# Design review: a minibinder against a peptidase C51 domain-containing protein

The target is a peptidase C51 domain-containing protein.

Target sequence, possibly a single domain: MGIVWLAAAGSSWSFGRNIISYEKNNFIEIARSQIGIRETNCENCGVAVKGYLSYVGIKSPAPWCAAFVSWCFGQAGYARPRTAWSPALFPRSRLVTAAKPGIVYGIFFASMKRIGHCGITERLQGDFIVGLEANTSLAGSREGDGVYRKVRHKRSIHRYADWL

Starting binder sequence: DTEEAARRRLREILRDPDFQELFRDMARSGEPFIFEFQVRDDDGNEYRASLLVDFYRTKNGDIKASMRFFFQ

Predicted starting complex, target first:
């Protein structure tokens, strides 16, 4: 059984080695590095969660899925997006028709009549999307929300946006 | 009932060749994941079902999966 190795660990290559920018892989690697982050002490609380929210200008506990996505882009060197509001990740100018690694996806909540959740595409297999998602949990679990790798069928996705 | 519908949907997904290839790729890399899907009952209520997949190696070097199903 083979092991797949990804060379892009989110660092710039210096002169005298390979001069290659891994900005796309850096962005995904940053998001991947946050898997396992969990809320602590209260809903939408914890040091890491506060960090994501602070990046988008929020000082108190609030929903943080879009803040997480924004924070990952910021860590990768992008000025935008910078929002805590998940619908704002999908402006007309950024819409694309399909997932690819690095594409942001949005999930429509019928109860809210809008996109209410989002994630980052890590990779694809057929109609299945492997995503990195924050402010989410297991169904039926009593554990607090966190950063998880989730697989979804593309039928679950409402919109895709390219900020790279 | 909706739990039975969710389990039937899960069995269909587990037989999907693309899902099986994804599963094998995740097993090779040791990447745990959650497969999540929605099930809707006759009244339009949505229920969330999750399959938590984690991987471990046996002392023989084989890769096995620990799978837990959650239904809300």
């Amino acid at each position: 059984m083979g092991i797949v190795w990804l060379a892009a660990a989110g660092s710039s290559w210096s002169f005298g080695r390979n001069i290659i920018s891994y900005e796309k892989n850096n962005f995904i690697e940053i998001a991947r590095s946050q898997i396992g982050i969990r809320e602590t002490n209260c809903e939408n609380c914890g040091v890491a969660v506060k960090g994501y929210l602070s990046y988008v200008g929020i000082k108190s506990p609030a929903p943080w899925c879009a803040a997480f996505v924004s924070w990952c882009f910021g860590q990768a060197g992008y000025a935008r997006p910078r929002t805590a509001w998940s619908p704002a990740l999908f402006p007309r100018s950024r819409l694309v028709t399909a997932a690819k690694p690095g594409i942001v996806y949005g999930i429509f909540f019928a109860s809210m009549k809008r996109i209410g959740h989002c994630g980052i595409t890590e990779r694809l297999q057929g109609d299945f999307i492997v995503g990195l998602e924050a402010n989410t949990s297991l169904a039926g679990s009593r554990e607090g929300d966190g950063v998880y790798r989730k697989v979804r069928h593309k039928r679950s996705i409402h919109r895709y946006a390219d900020w790279l | 009932d909706t739990e039975e519908a969710a389990r039937r949907r899960l069995r269909e997904i587990l037989r999907d060749p693309d899902f099986q290839e994804l599963f094998r790729d995740m097993a090779r890399s040791g990447e745990p994941f959650i497969f999540e899907f929605q099930v809707r009952d006759d009244d339009g209520n949505e229920y969330r079902a999750s399959l938590l997949v984690d991987f471990y190696r046996t002392k023989n070097g084989d890769i096995k999966a620990s799978m837990r199903f959650f239904f809300q």

All structures here are predictions, and every effect on binding comes from a computed score of the interface rather than from a measurement.

## 1. Pro32 to Thr

Pro32, in a binder loop, only grazes the target's Arg149. With threonine here, predicted affinity is essentially unchanged, and the starting design remains the reference. Thr32 makes the same marginal contact, which suggests that the proline ring adds little.

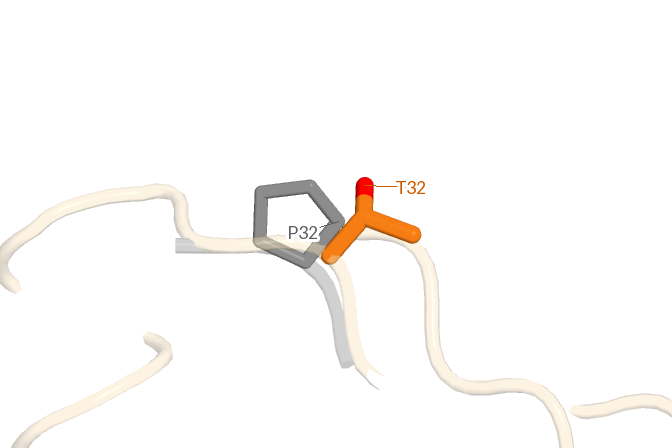
Pro32 to Thr, with the old side chain gray and the new one orange; target residues, blue in the close-ups, are too distant to appear here. In every panel, a dashed line is a polar contact in that particular model; the discussion ignores those that don't recur across predictions.

## 2. Asp18 to Asn

Asp18, in the binder's second helix, rests against the target's Gln125, Gly126 and Phe128. The mutation is predicted to weaken binding and is dropped. Asn18 keeps those contacts and even adds a hydrogen bond to Gln125, so the contacts do not explain the decline. The lost negative charge may matter.

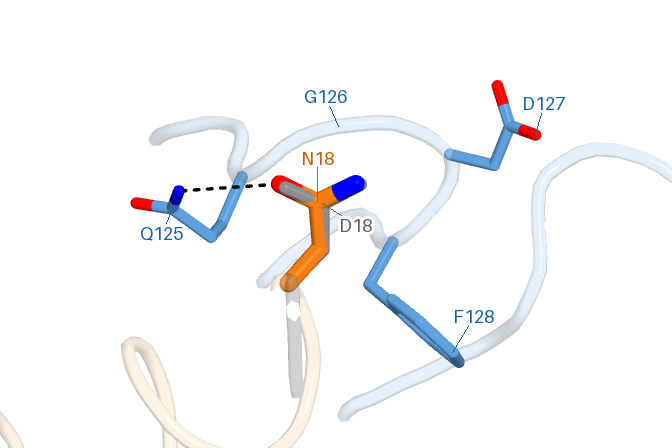
Asp18 to Asn, beside target residues Gln125, Gly126, Asp127 and Phe128.

## 3. Arg8 to Lys

Arg8 lies in the binder's first helix and has no lasting contact with the target. The lysine mutant has higher predicted affinity and becomes the reference. Lys8 retains the positive charge and likewise has no regular partner on the target, leaving the gain unexplained by contacts.

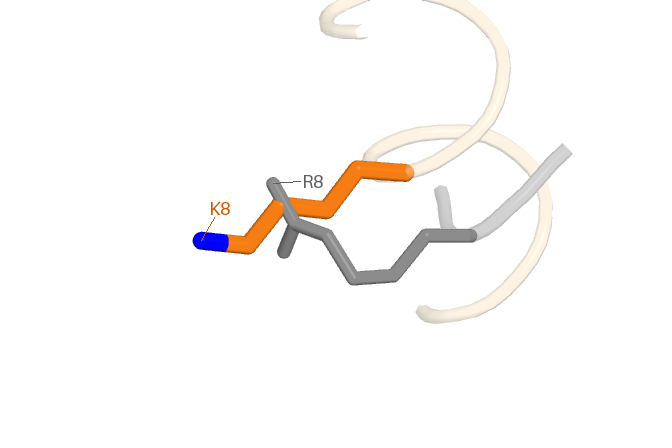
Arg8 to Lys, with no target residue near enough to draw.

## 4. Glu36 to Gln

On the binder's first strand, Glu36 lies against the target's Lys150, forms salt bridges with Lys150 and Arg152, and shares a backbone hydrogen bond with Val151. Glutamine lowers predicted affinity, so the reference stands.

Gln36 preserves the backbone bond and hydrogen-bonds to Arg152, but the salt bridges and the packing against Lys150 disappear. Binder Ser50 also loses its hydrogen bond to the backbone of target Ala139. A neutral amide is probably a poor substitute for a carboxylate beside these basic residues.

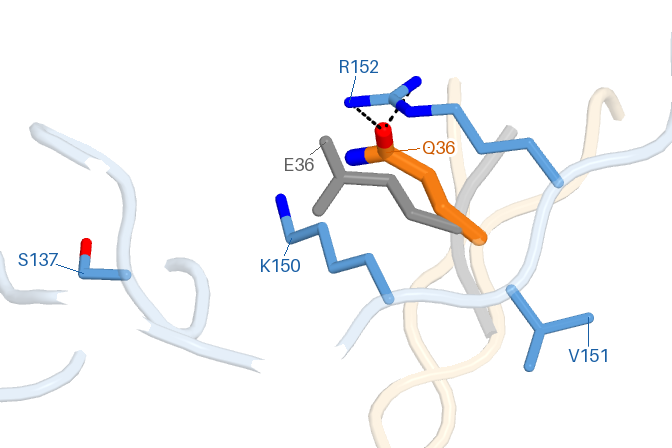
Glu36 to Gln, with target residues Ser137, Lys150, Val151 and Arg152.

## 5. Met26 to Val

Met26 reaches from the binder's second helix to the target's Val130 and Arg149. By the model, the valine mutant is far less likely to bind, and it is discarded. It cannot be placed reliably on the target, so its contacts are unknown. Valine is short and branches next to the backbone, so it may both fall short of the target and unsettle the helix.

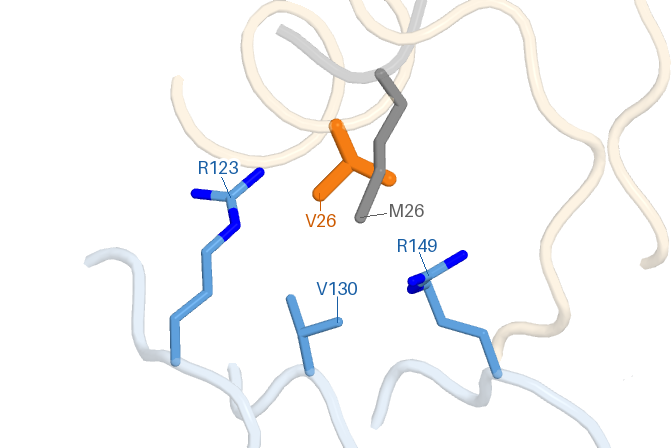
Met26 to Val, overlaid on the reference pose, with target residues Arg123, Val130 and Arg149.

## 6. Phe71 to Tyr

Phe71, on the binder's third strand, just brushes the target's Ala139. Adding a hydroxyl gives a mutant that is inferior by the score, and phenylalanine stays. Tyr71 has no persistent target contact, though losing so faint a touch hardly accounts for the result.

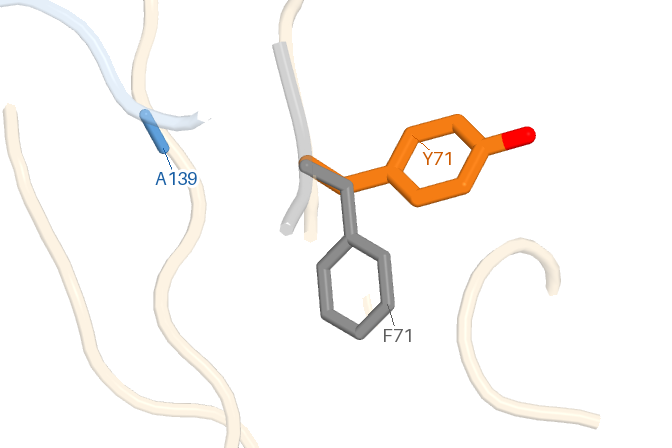
Phe71 to Tyr, near target residue Ala139.

## 7. Glu21 to Leu

Glu21, in the binder's second helix, leans on the target's Gln125. Leucine leaves predicted affinity about level, and the reference is retained. Leu21 meets the same glutamine, so this contact does not appear to need a charge.

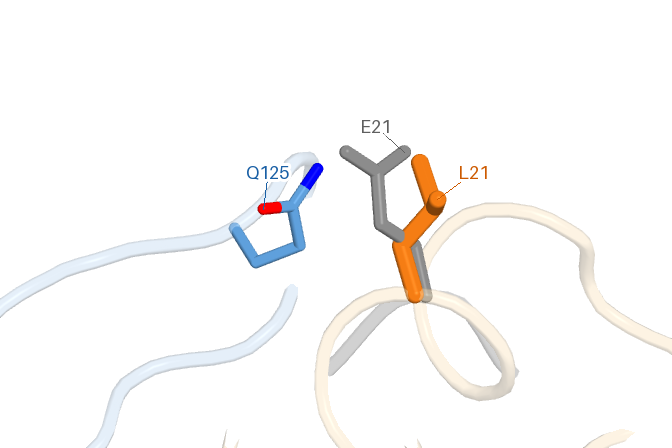
Glu21 to Leu, beside target residue Gln125.

## 8. Phe35 to Leu

Phe35, on the binder's first strand, contacts the target's Phe128, Val151 and Arg152. The mutation is predicted to strengthen binding greatly. This mutant, carrying both Lys8 and Leu35, becomes the reference.

Leu35 touches only Val151, so the gain does not come from wider contact at this position. One possibility is that a smaller, still hydrophobic side chain lets the strand and nearby helices settle more comfortably against the target.

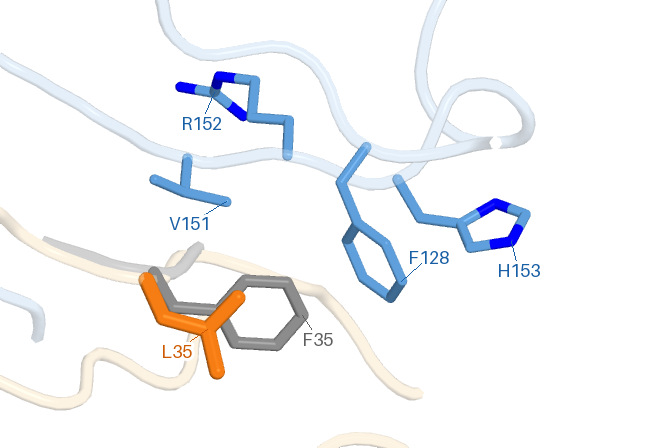
Phe35 to Leu, with target residues Phe128, Val151, Arg152 and His153.

## 9. Arg15 to Asn

Arg15, in the binder's first helix, does not consistently meet the target. The asparagine mutant is comparable by the score and is not adopted. Asn15 also lacks a partner, which probably explains why removing the charge matters so little.

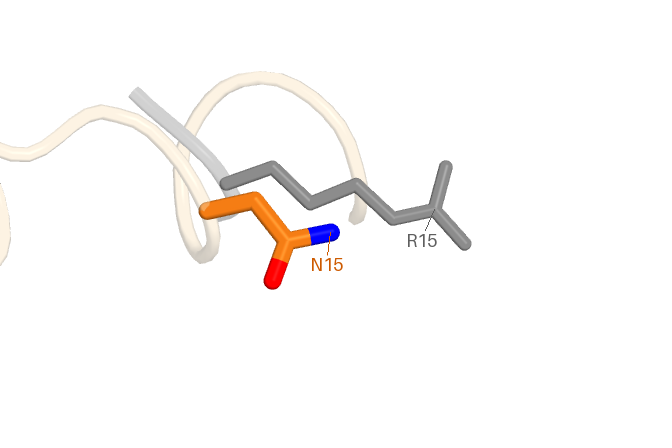
Arg15 to Asn, with no target residue within drawing range.

## 10. Phe37 to Tyr

Phe37 belongs to the binder's first strand but makes no sustained target contact. With tyrosine, the binder is about as likely to bind by the model, and the reference holds. The added hydroxyl seems to find nothing on the target to engage.

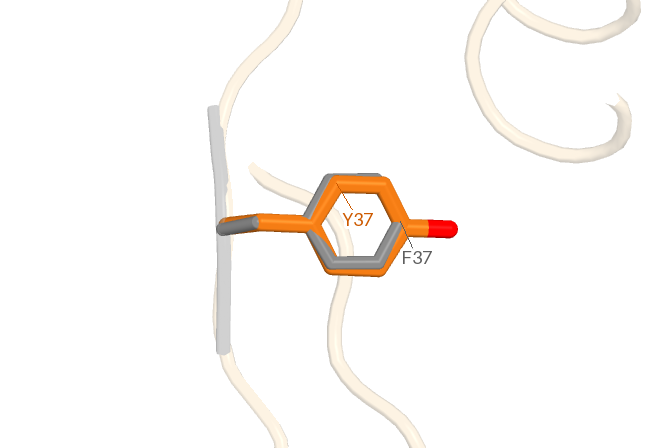
Phe37 to Tyr, with the target too far away to show.

## 11. Phe70 to Tyr

Phe70, on the binder's third strand, lies against Leu138 and Ala139 in a target loop. Predicted affinity hardly moves with tyrosine, so Phe70 is kept. Tyr70 touches the same residues, presumably through the ring that both side chains share.

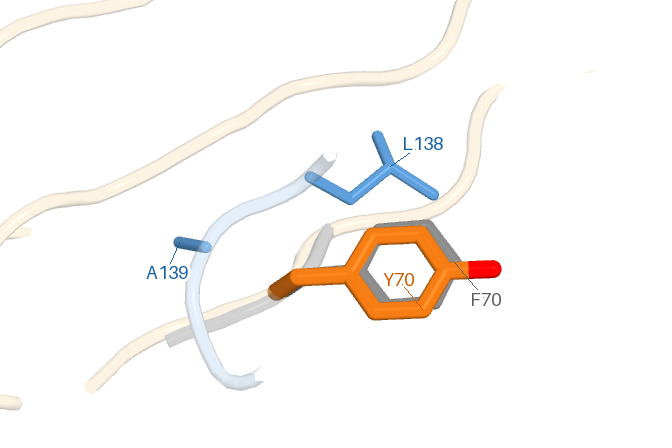
Phe70 to Tyr, beside target residues Leu138 and Ala139.

## 12. Glu21 to Asp

This mutation shortens the binder's Glu21, which contacts target Gln125, while preserving its charge. It is predicted neither to strengthen nor to weaken binding appreciably, and it is set aside. Asp21 still reaches Gln125, so the extra length appears dispensable.

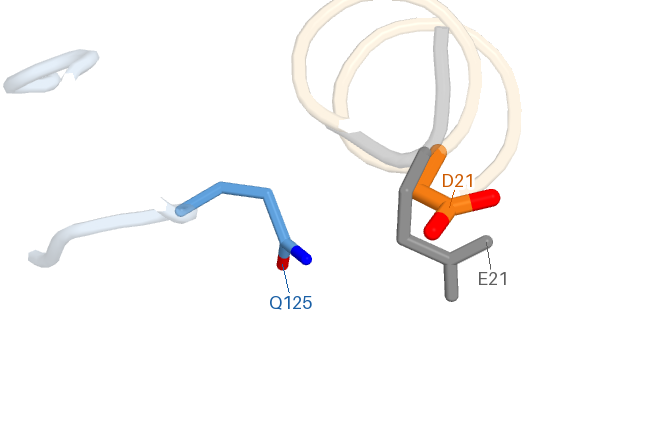
Glu21 to Asp, next to target residue Gln125.

## 13. Glu21 to Thr

Here a small, neutral, branched residue replaces binder Glu21 alongside target Gln125. The mutant is on a par with the reference by the score and does not replace it.

Thr21 maintains the contact. Elsewhere, binder Asp18 gains a hydrogen bond to Gln125, while binder Arg48 loses one to the backbone of target Leu138. Together with leucine and aspartate, threonine suggests that position 21 is permissive.

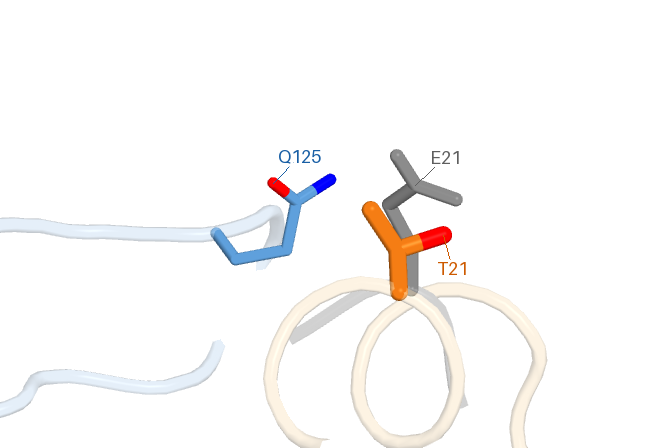
Glu21 to Thr, with target residue Gln125.

## 14. Met26 to Leu

Leucine replaces the binder's Met26 where it meets the target's Val130 and Arg149. Predicted affinity is similar, and methionine is carried forward.

Leu26 makes only light contact with target Arg123, Val130, Arg149 and Val151. Binder Asp18 gains a hydrogen bond to target Gln125 but leaves Phe128, and binder Glu36 loses its packing against target Arg152. Leucine is longer than valine and better suited to a helix, which may be why it is tolerated where valine is not.

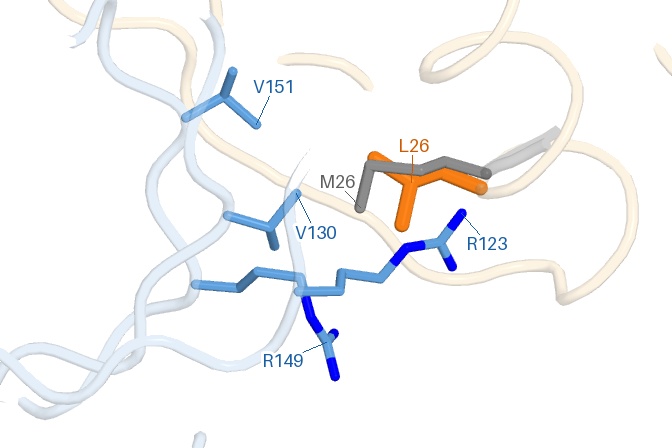
Met26 to Leu, among target residues Arg123, Val130, Arg149 and Val151.

## 15. Ile34 to Trp

Ile34, on the binder's first strand, nestles against the target's Leu138, Tyr148 and Lys150, and its backbone hydrogen-bonds to those of Arg149 and Val151. Predicted affinity is much lower with tryptophan, and the mutation is rejected.

Trp34 retains all these interactions, but its surroundings change. Binder Arg48 loses its hydrogen bond to target Leu138 and its contact with Ala139, and no longer sits near the like-charged Lys150. Binder Phe70 newly touches target Gly140. The bulky indole probably disturbs how the binder's sheet meets the loop around Leu138.

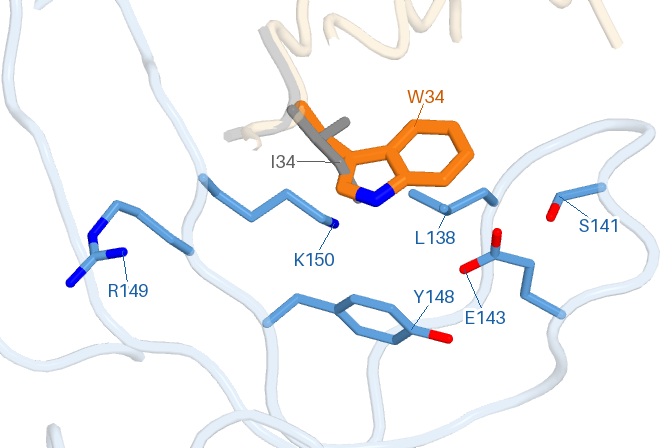
Ile34 to Trp, with target residues including Leu138, Tyr148, Arg149 and Lys150.

## 16. Phe70 to Leu

An aliphatic side chain replaces the ring of binder Phe70, which rests on target Leu138 and Ala139. The model makes this mutant less likely to bind, so the reference is unchanged.

Leu70 still touches both residues, but packing is lost between binder Glu36 and target Arg152, and between binder Ser50 and target Leu138. The cost may come from a shift in how the binder sits.

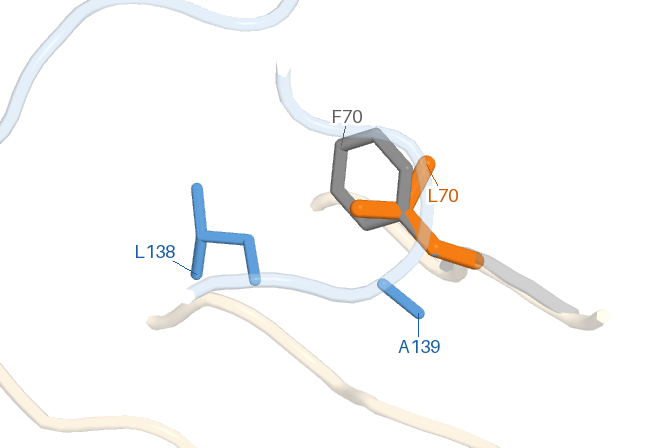
Phe70 to Leu, with the reference binder overlaid on the new pose, beside target residues Leu138 and Ala139.

## 17. Phe70 to Gly

Glycine removes the side chain that binder Phe70 presents to target Leu138 and Ala139. Predicted affinity stays roughly the same, and the reference keeps its place.

Gly70 only skims those residues, and binder Ile34, Arg48 and Ser50 lose interactions with Leu138. However, binder Arg68 now lies against Leu138, and binder Phe71 forms a backbone hydrogen bond with Ala139. These new contacts, absent with leucine, may compensate for the missing ring.

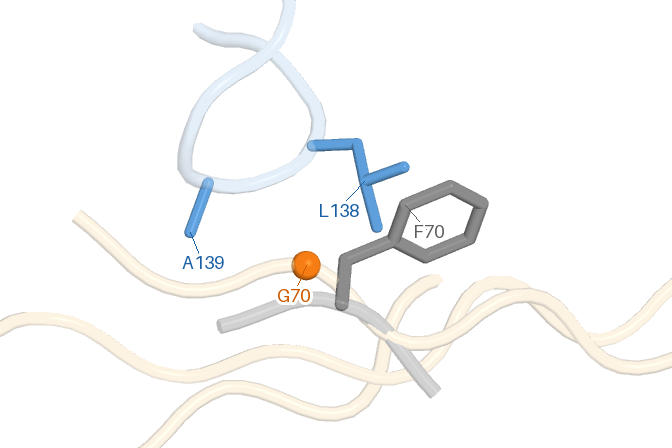
Phe70 to Gly, near target residues Leu138 and Ala139.

## The best design

The best design overall is mutant 8, which combines Arg8 to Lys with Phe35 to Leu. Its predicted affinity is far higher than that of the starting design, and its interface is modelled with confidence.

Final binder sequence: DTEEAARKRLREILRDPDFQELFRDMARSGEPFILEFQVRDDDGNEYRASLLVDFYRTKNGDIKASMRFFFQ

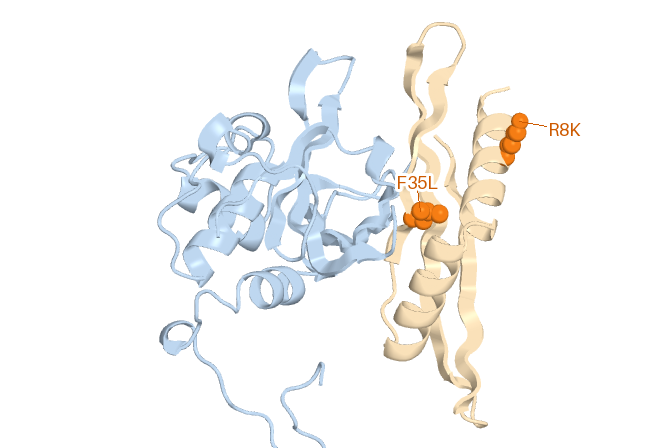
The whole final complex, with the target pale blue, the binder pale orange, and the mutated side chains Lys8 and Leu35 as orange spheres.

## What this target wants from a binder

The predictions favor a binder strand that pairs with the backbone of target Arg149 and Val151 through positions 34 and 36. Along it, they prefer medium-sized hydrophobic side chains, as in Ile34 and Leu35, and an acid at 36 facing target Lys150 and Arg152.

On the helical side of the modelled interface, binder Ile13, Phe19 and Leu22 cover the target's hydrophobic patch of Phe128, Val130 and Val151, although no mutation tests them. Position 26 favors a longer, helix-compatible hydrophobic residue such as methionine or leucine, and position 18 favors aspartate over asparagine. Binder Arg48, Ser50, Leu52 and Phe70 meet the target loop around Leu138. Lysine is preferred to arginine at binder position 8, for no evident structural reason.

By the model, the binder mutations most worth avoiding are valine at 26 and tryptophan at 34, followed by neutral amides at 18 or 36, leucine at 70 and tyrosine at 71. Positions 15, 21, 32 and 37 accept the substitutions tried with little predicted effect, as position 70 does tyrosine and glycine.